# Changing a nanobody against ferredoxin

Our target was a ferredoxin from Alphaproteobacteria.

Target sequence: MQHISPDMKSCIEACLACYSECLSTATGHCLQLGGKHVEPAHFKLMMACVEICRTSAHFMLIGTEHHKHTCRECAEICRQCAADCERIGDMESCVEACRRCAESCEQMAA

Starting nanobody, numbered sequentially along the chain: QVQLVESGGGLVQPGGSLRLSCAASGFFFKFYAMNWVRQPPGKGLEWVSDISFLFGTITYVDSVEGRFTIIRDNDKKMVYLQMTSLKTEDTAVYYCAKDSPGGKRRRYDHEGQGTQVTVSS

In silico complex, binder last:
């Protein structure tokens, strides 16, 4: 990452952390709890968040200008995912990771 | 409420060593890059070092590289600054600072009182 700007490095880390937190929470914590934690809309939103976060990190790492488009979508999806996780509860780490990622991606897409 | 409590400062002679500590609470420490910044007498804040949260990527201001080492411990929510080969120009109040979400690096969001380092013959 030596040739990547400090702001982009920070955004890459936020995206990868959000990716990791959401994927492990959805497939572990949420599946074990059931009920509201496996509602189709919630689970699909977490998976969408996972996909856009890893894709945004990928584009930033390879240095393509397309990262601005994926980061814009990542910010929107992460905001929705954070709100949904907060509504359901017991996912505070995901809420924080998504909010941090959304803020970083918003600035990266600007 | 975000709290950052610095300690470990003191009076040392040039060439000496000190280890600064920063205890963090009130936020998810594992999701934030952490910084050391300093304020020399009569001057504004100067960025010293940072360490990223996921990969532990470290940077230093040129004047301290090779002499200072930043360390983080996510389990204890601690950041350290190991200082060696201290010079009189290192005299300052040292603060740790949490990186701002989505902001540019080197934001100076310190909350503590800092710890005084005085390097004098």
């Amino acid at each position: 990452m030596q040739h990547i700007s400090p702001d982009m490095k920070s955004c890459i880390e936020a995206c990868l952390a959000c990716y990791s937190e959401c994927l492990s929470t959805a497939t572990g914590h949420c599946l074990q709890l059931g009920g509201k934690h496996v509602e189709p809309a919630h689970f699909k939103l977490m998976m969408a968040c996972v996909e856009i976060c890893r894709t945004s990190a990928h584009f930033m790492l390879i240095g393509t200008e397309h990262h601005k488009h994926t980061c814009r979508e990542c910010a929107e999806i992460c905001r929705q995912c954070a709100a949904d996780c907060e509504r359901i509860g017991d996912m505070e780490s995901c809420v924080e990771a998504c909010r941090r990622c959304a803020e970083s991606c918003e600035q990266m897409a600007a | 409420q975000v709290q950052l409590v610095e300690s470990g400062g003191g009076l040392v002679q040039p060439g000496g060593s000190l280890r600064l500590s920063c205890a963090a609470s009130g936020f998810f420490f594992k999701f934030y890059a952490m910084n050391w910044v300093r304020q020399p007498p009569g001057k504004g804040l100067e960025w010293v070092s940072d360490i990223s949260f996921l990969f532990g990527t470290i940077t230093y201001v040129d004047s301290v590289e090779g002499r200072f080492t930043i360390i983080r411990d996510n389990d204890k929510k601690m950041v350290y600054l190991q200082m060696t080969s201290l010079k009189t120009e290192d005299t300052a109040v040292y603060y740790c600072a949490k990186d701002s979400p989505g902001g540019k690096r080197r934001r100076y969001d310190h909350e503590g009182q800092g710890t005084q380092v005085t390097v004098s013959s």

Every structure and binding effect here was predicted by computation, and none was measured.

## G103L

The predicted effect of G103L on binding was detrimental. The binder's glycine had only grazed target D7 and Q107, whereas the leucine lay against target E96, with the nanobody in a different pose. Perhaps the original arrangement could not easily accommodate leucine. The starting design remained our baseline.

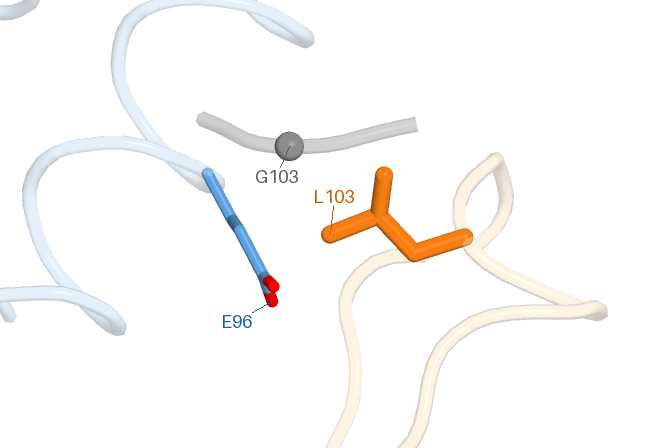
G103L near target E96, with the old binder laid onto the new pose, the old side chain gray, the new one orange and the target blue. Here and below, any dashes link polar atoms that lie close in one sampled model; the text follows the consensus of the predictions, so the two can differ.

## F53K

Next came F53K, and predicted binding worsened sharply. The phenylalanine had rested against target E13 and A17, with a backbone hydrogen bond to E13. You might expect lysine to suit a glutamate neighbor, yet the mutant could not be placed reliably. The ring's broad nonpolar surface probably mattered more than charge pairing.

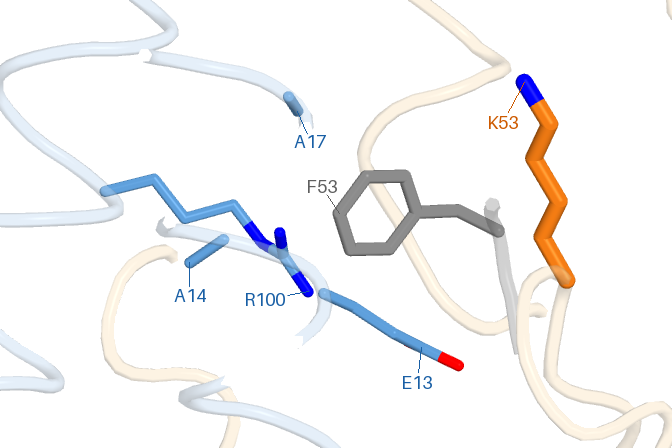
F53K with target E13, A14, A17 and R100.

## F28K, Y32Q and G103S

Versus the baseline, the F28K, Y32Q and G103S mutant was predicted to be the weaker binder. Binder F28 had covered target E92, S93 and E96, while Y32 had hydrogen-bonded to E96 and leaned on target R100. In the shifted pose, K28 and S103 only brushed the target, Q32 made no lasting contact, and binder K30 lost its salt bridge to target E21. Losing both rings may have unseated this loop, though no change was isolated.

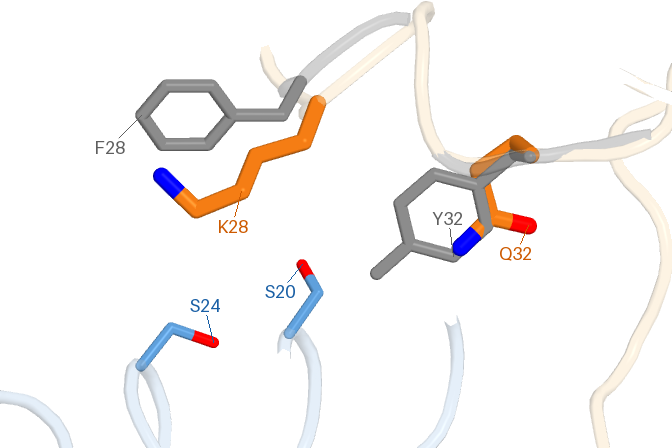
F28K and Y32Q with target S20 and S24, the old binder laid onto the new pose.

## F28E, P101I and G102T

Given F28E, P101I and G102T, binding was expected to diminish. Binder E28 gained a hydrogen bond to target S93, but gave up the ring's broader contact and put a negative charge beside target E96. Binder I101 kept target R100 and traded E103 for S104, while T102 skimmed target Q107. Charge repulsion was one plausible cause.

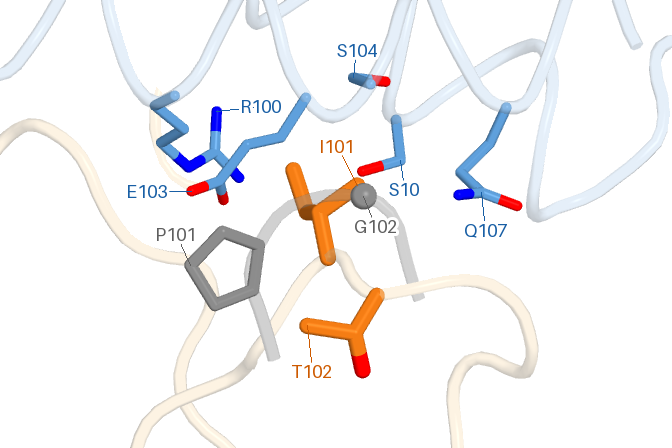
P101I and G102T with target S10, R100, E103, S104 and Q107.

## F55R

With F55R, the binder's modelled hold on the target loosened greatly. The phenylalanine had nestled against target M1, E13 and L16, but the arginine mutant found no dependable pose. Methionine and leucine offer a greasy surface, which probably suited a charged group poorly.

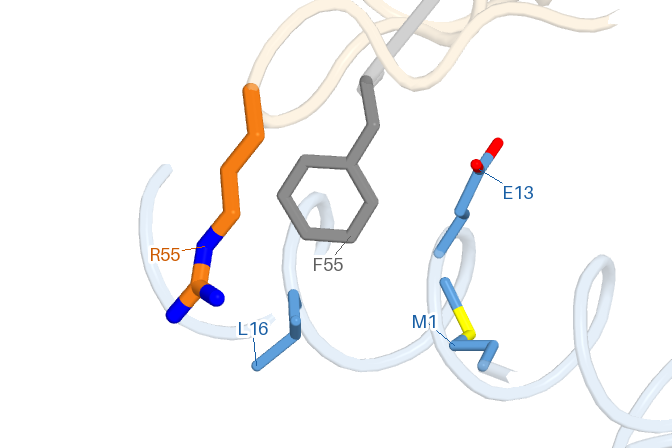
F55R with target M1, E13 and L16.

## L54V, G56L and G102T

In the L54V, G56L and G102T mutant, the predicted interaction was strengthened. The shorter V54 let go of target L16 but kept the backbone hydrogen bond to target E13, which L56 just reached. T102 settled against target Q107, and binder F53 traded target A17 for A14 and R100. No single change could take the credit, and all three entered the baseline.

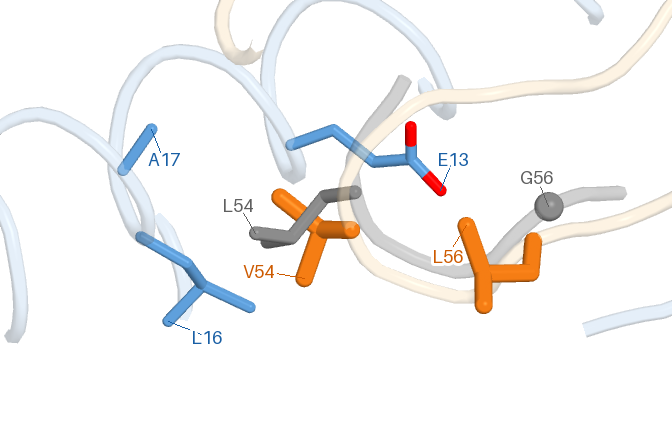
L54V and G56L with target E13, L16 and A17.

## F53L, F55P, L56R and S100A

The computed effect of F53L, F55P, L56R and S100A was severely detrimental. Binder F53 and F55 had both gripped target E13 through packing and backbone hydrogen bonds, and now no convincing pose emerged. Both rings were gone, and proline, which lacks an amide hydrogen, may also have disturbed the loop's bonding.

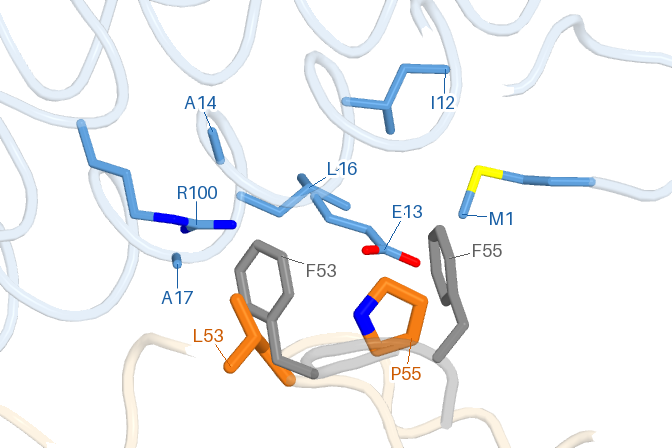
F53L and F55P with target M1, I12, E13, A14, L16, A17 and R100.

## S100A

When S100A came alone, predicted binding held about level. Serine and alanine alike made only glancing contact with target R100, so the hydroxyl seemed dispensable, although binder T102 slipped off target Q107. The baseline kept its serine.

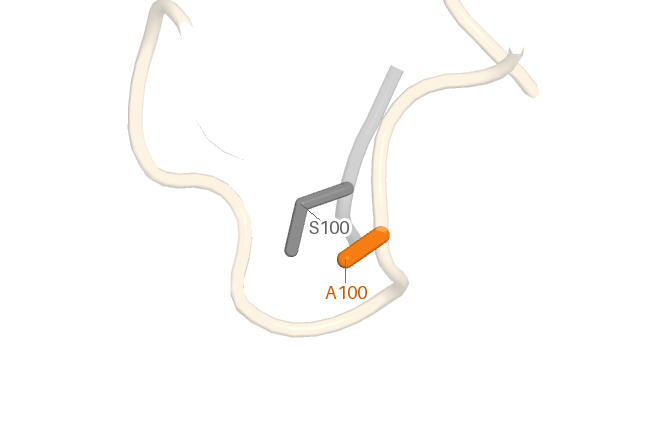
S100A, with no target residue close enough to draw.

## F53P, L56G and T102S

Against the baseline, the F53P, L56G and T102S mutant was modelled as the weaker binder. P53 still touched target E13 but no longer A14 or R100, and binder positions 53 and 54 both lost their backbone hydrogen bonds to E13, suggesting that proline distorted the loop. G56 stayed marginal, and S102 met target E103 instead of Q107.

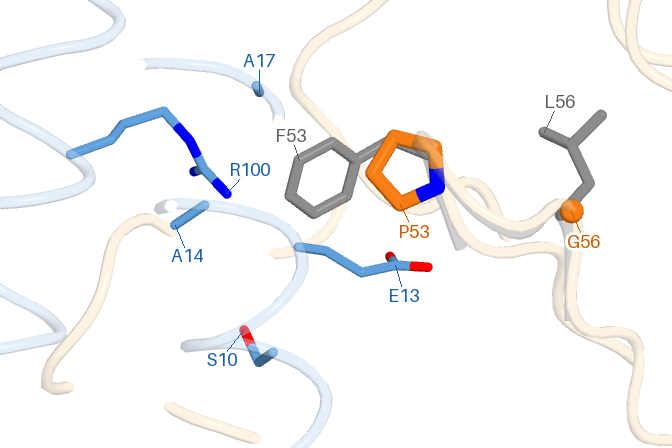
F53P and L56G with target S10, E13, A14, A17 and R100.

## F28E, F31P and G103R

Given F28E, F31P and G103R, expected binding fell steeply. Binder F31 had spanned two target helices, touching A17 and E21 on one and S93, E96 and A97 on the other, with binder F28 alongside. The mutant had no trustworthy pose, plausibly because both rings were missing.

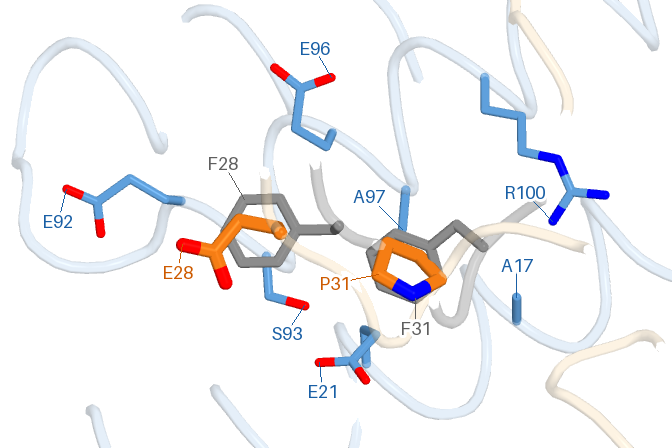
F31P and F28E with target A17, E21, E92, S93, E96, A97 and R100.

## F31R, F55M, T102R and R105N

With F31R, F55M, T102R and R105N, the predicted hold loosened drastically. Contacts in all three binding loops were altered at once, and no reliable placement remained to inspect. Arginine may have fitted badly where binder F31 had covered target A17 and A97, but its share was unknown.

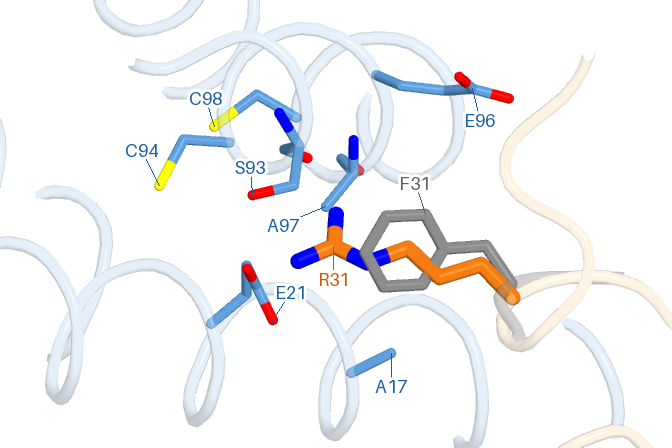
F31R laid onto the earlier pose, with target A17, E21, S93, E96 and A97 among the residues drawn.

## R107V

In the R107V mutant, the computed interaction was strengthened. Neither side chain made steady contact with the target, so the benefit was presumably indirect, perhaps through loop shape. Elsewhere, binder F53 regained target A17 and binder T102 formed a backbone hydrogen bond with target S104, while binder K104 came off target D7. This became the baseline.

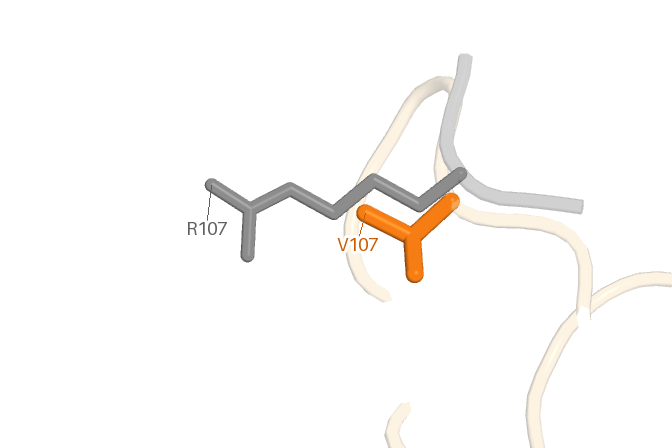
R107V, with no target residue close enough to draw.

## F29L, S100A, K104I and R106G

The predicted effect of F29L, S100A, K104I and R106G was favorable. Where the lysine had scarcely reached target D7 and Q107, the branched, nonpolar isoleucine sat against Q107, and binder T102 gave up that contact. Binder V54 also picked up target L16 and A17. L29 and G106 had no steady partners, and A100 remained peripheral. The new packing may have helped, and all four changes were carried forward.

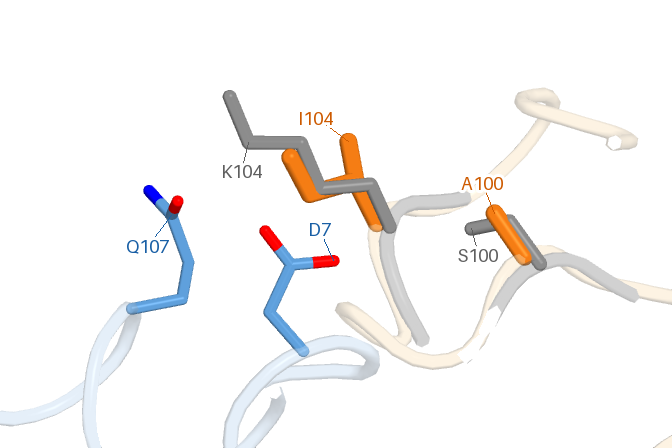
K104I and S100A with target D7 and Q107.

## F27R, F28R, V54H and F55W

Then came F27R, F28R, V54H and F55W, and predicted binding worsened greatly. No credible pose was found. Binder V54 and F55 had fitted around target E13 and L16, where larger side chains may have been crowded. Two arginines, placed at positions that had faced acidic target E96, did not rescue the combination.

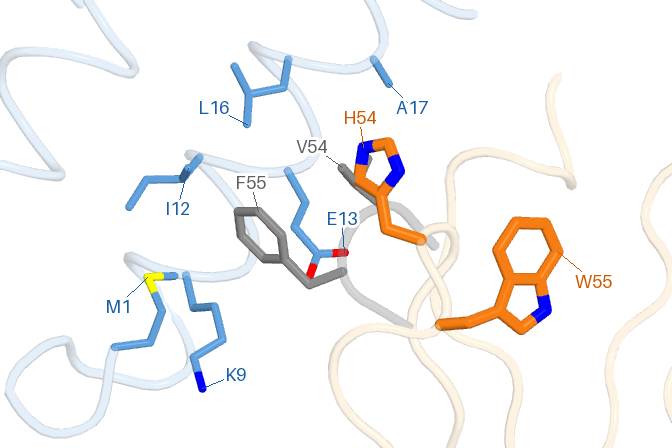
V54H and F55W laid onto the earlier pose, with target M1, K9, I12, E13, L16 and A17.

## F28Y, F55Y and G103Y

Versus the baseline, the F28Y, F55Y and G103Y mutant was predicted to bind more weakly. Y28 preserved the old contacts, Y55 lost target I12, and Y103 spread over target P6, D7 and S10. Meanwhile, binder R105 lost target P6 and D7, and binder I104 ceded target Q107 to T102. The ring at 103 may have gained contacts at its neighbors' expense.

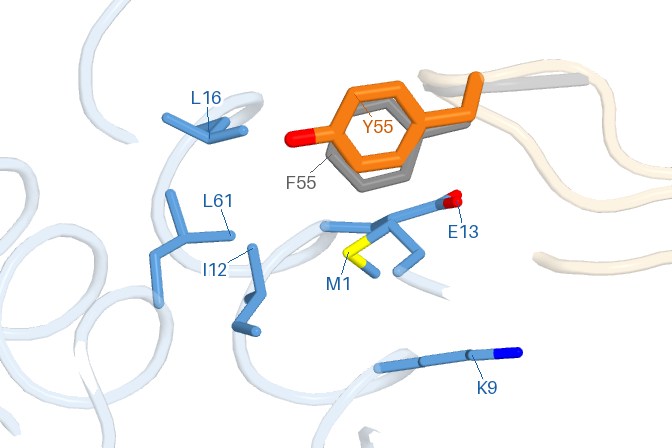
F55Y with target M1, K9, I12, E13, L16 and L61.

## T102D

Given T102D, binding was expected to diminish. The aspartate lay against target Q107 but lacked the backbone hydrogen bond to target S104. Binder F53 and P101 also stopped packing against target R100, and binder I104 left Q107. A negative charge near target E103 may have pushed the loop out of position.

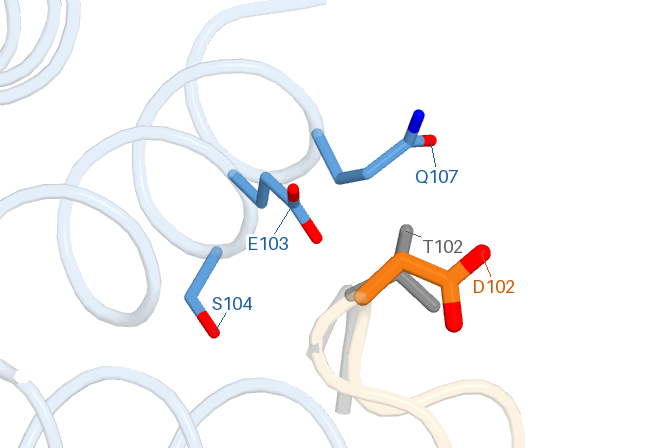
T102D with target E103, S104 and Q107.

## F27Y, F55Q, P101V and T102I

With F27Y, F55Q, P101V and T102I, the modelled hold became far looser. The mutant had no well-defined pose. Polar glutamine replaced the ring that had covered target M1, I12 and L16, and valine replaced the rigid proline against target R100 and E103. Either could have contributed.

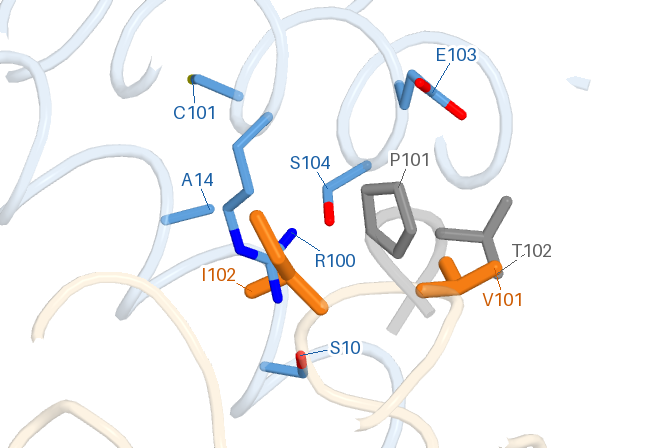
P101V and T102I laid onto the earlier pose, with target S10, A14, R100, C101, E103 and S104.

## T102R, I104V and R105Y

In the T102R, I104V and R105Y mutant, the predicted interaction was weakened. R102 lost the hydrogen bond to target S104 and merely grazed target P6. V104 no longer held target Q107, nor Y105 target P6 and D7. Even binder P101 lost target R100 and E103, suggesting that much of this loop had lifted away.

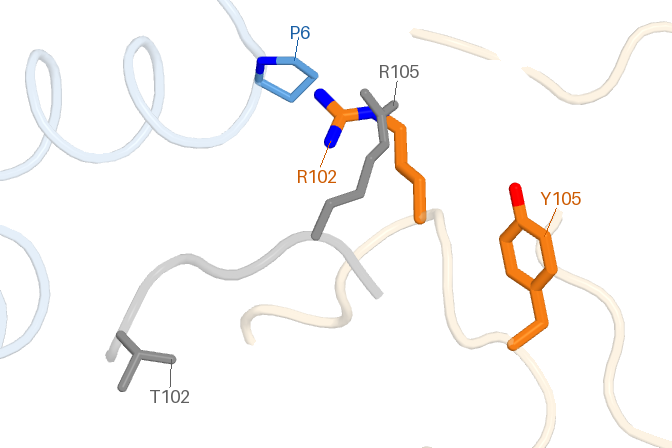
T102R and R105Y with target P6, the old binder laid onto the new pose.

## What this target wanted

The best design carried F29L, L54V, G56L, S100A, G102T, K104I, R106G and R107V. It was predicted to bind far better than the start, with a confidently modelled interface.

Final sequence: QVQLVESGGGLVQPGGSLRLSCAASGFFLKFYAMNWVRQPPGKGLEWVSDISFVFLTITYVDSVEGRFTIIRDNDKKMVYLQMTSLKTEDTAVYYCAKDAPTGIRGVYDHEGQGTQVTVSS

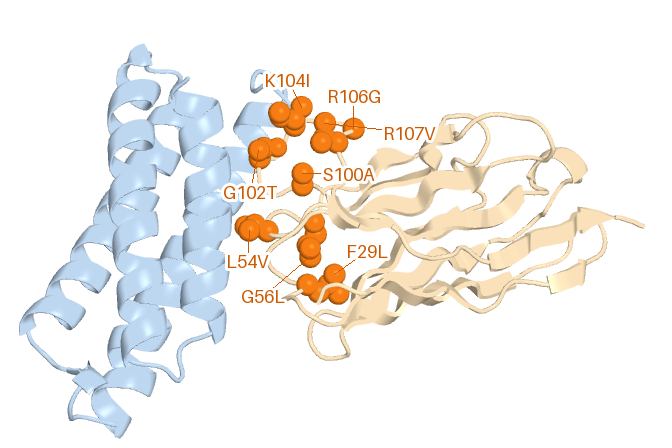
The final complex, target pale blue and binder pale orange, with side chains that differ from the start as orange spheres.

Although this helical face was rich in glutamate, the predictions favored covering it with aromatic rings. Binder F28, F31 and Y32 gathered around target E96, binder F53 covered target A14 and A17, and binder F55 lay on target M1, I12 and L16. Specific polar links accompanied them: binder K30 paired with target E21, and binder residues 52 through 55 hydrogen-bonded to target E13, with a compact valine at 54.

In the third binding loop, the favored design set proline at 101 against target R100, neutral threonine at 102 by target S104, isoleucine at 104 on target Q107, and arginine at 105 by target P6 and D7. It kept glycine at 103, and valine was preferred to arginine at 107, outside the direct contacts.

The predictions argued most directly against positive charges replacing binder F53 or F55, and against aspartate at 102. Less certainly, because those changes came in groups, they disfavored charge at binder 28, proline at 31, 53 or 55, and larger rings at 55.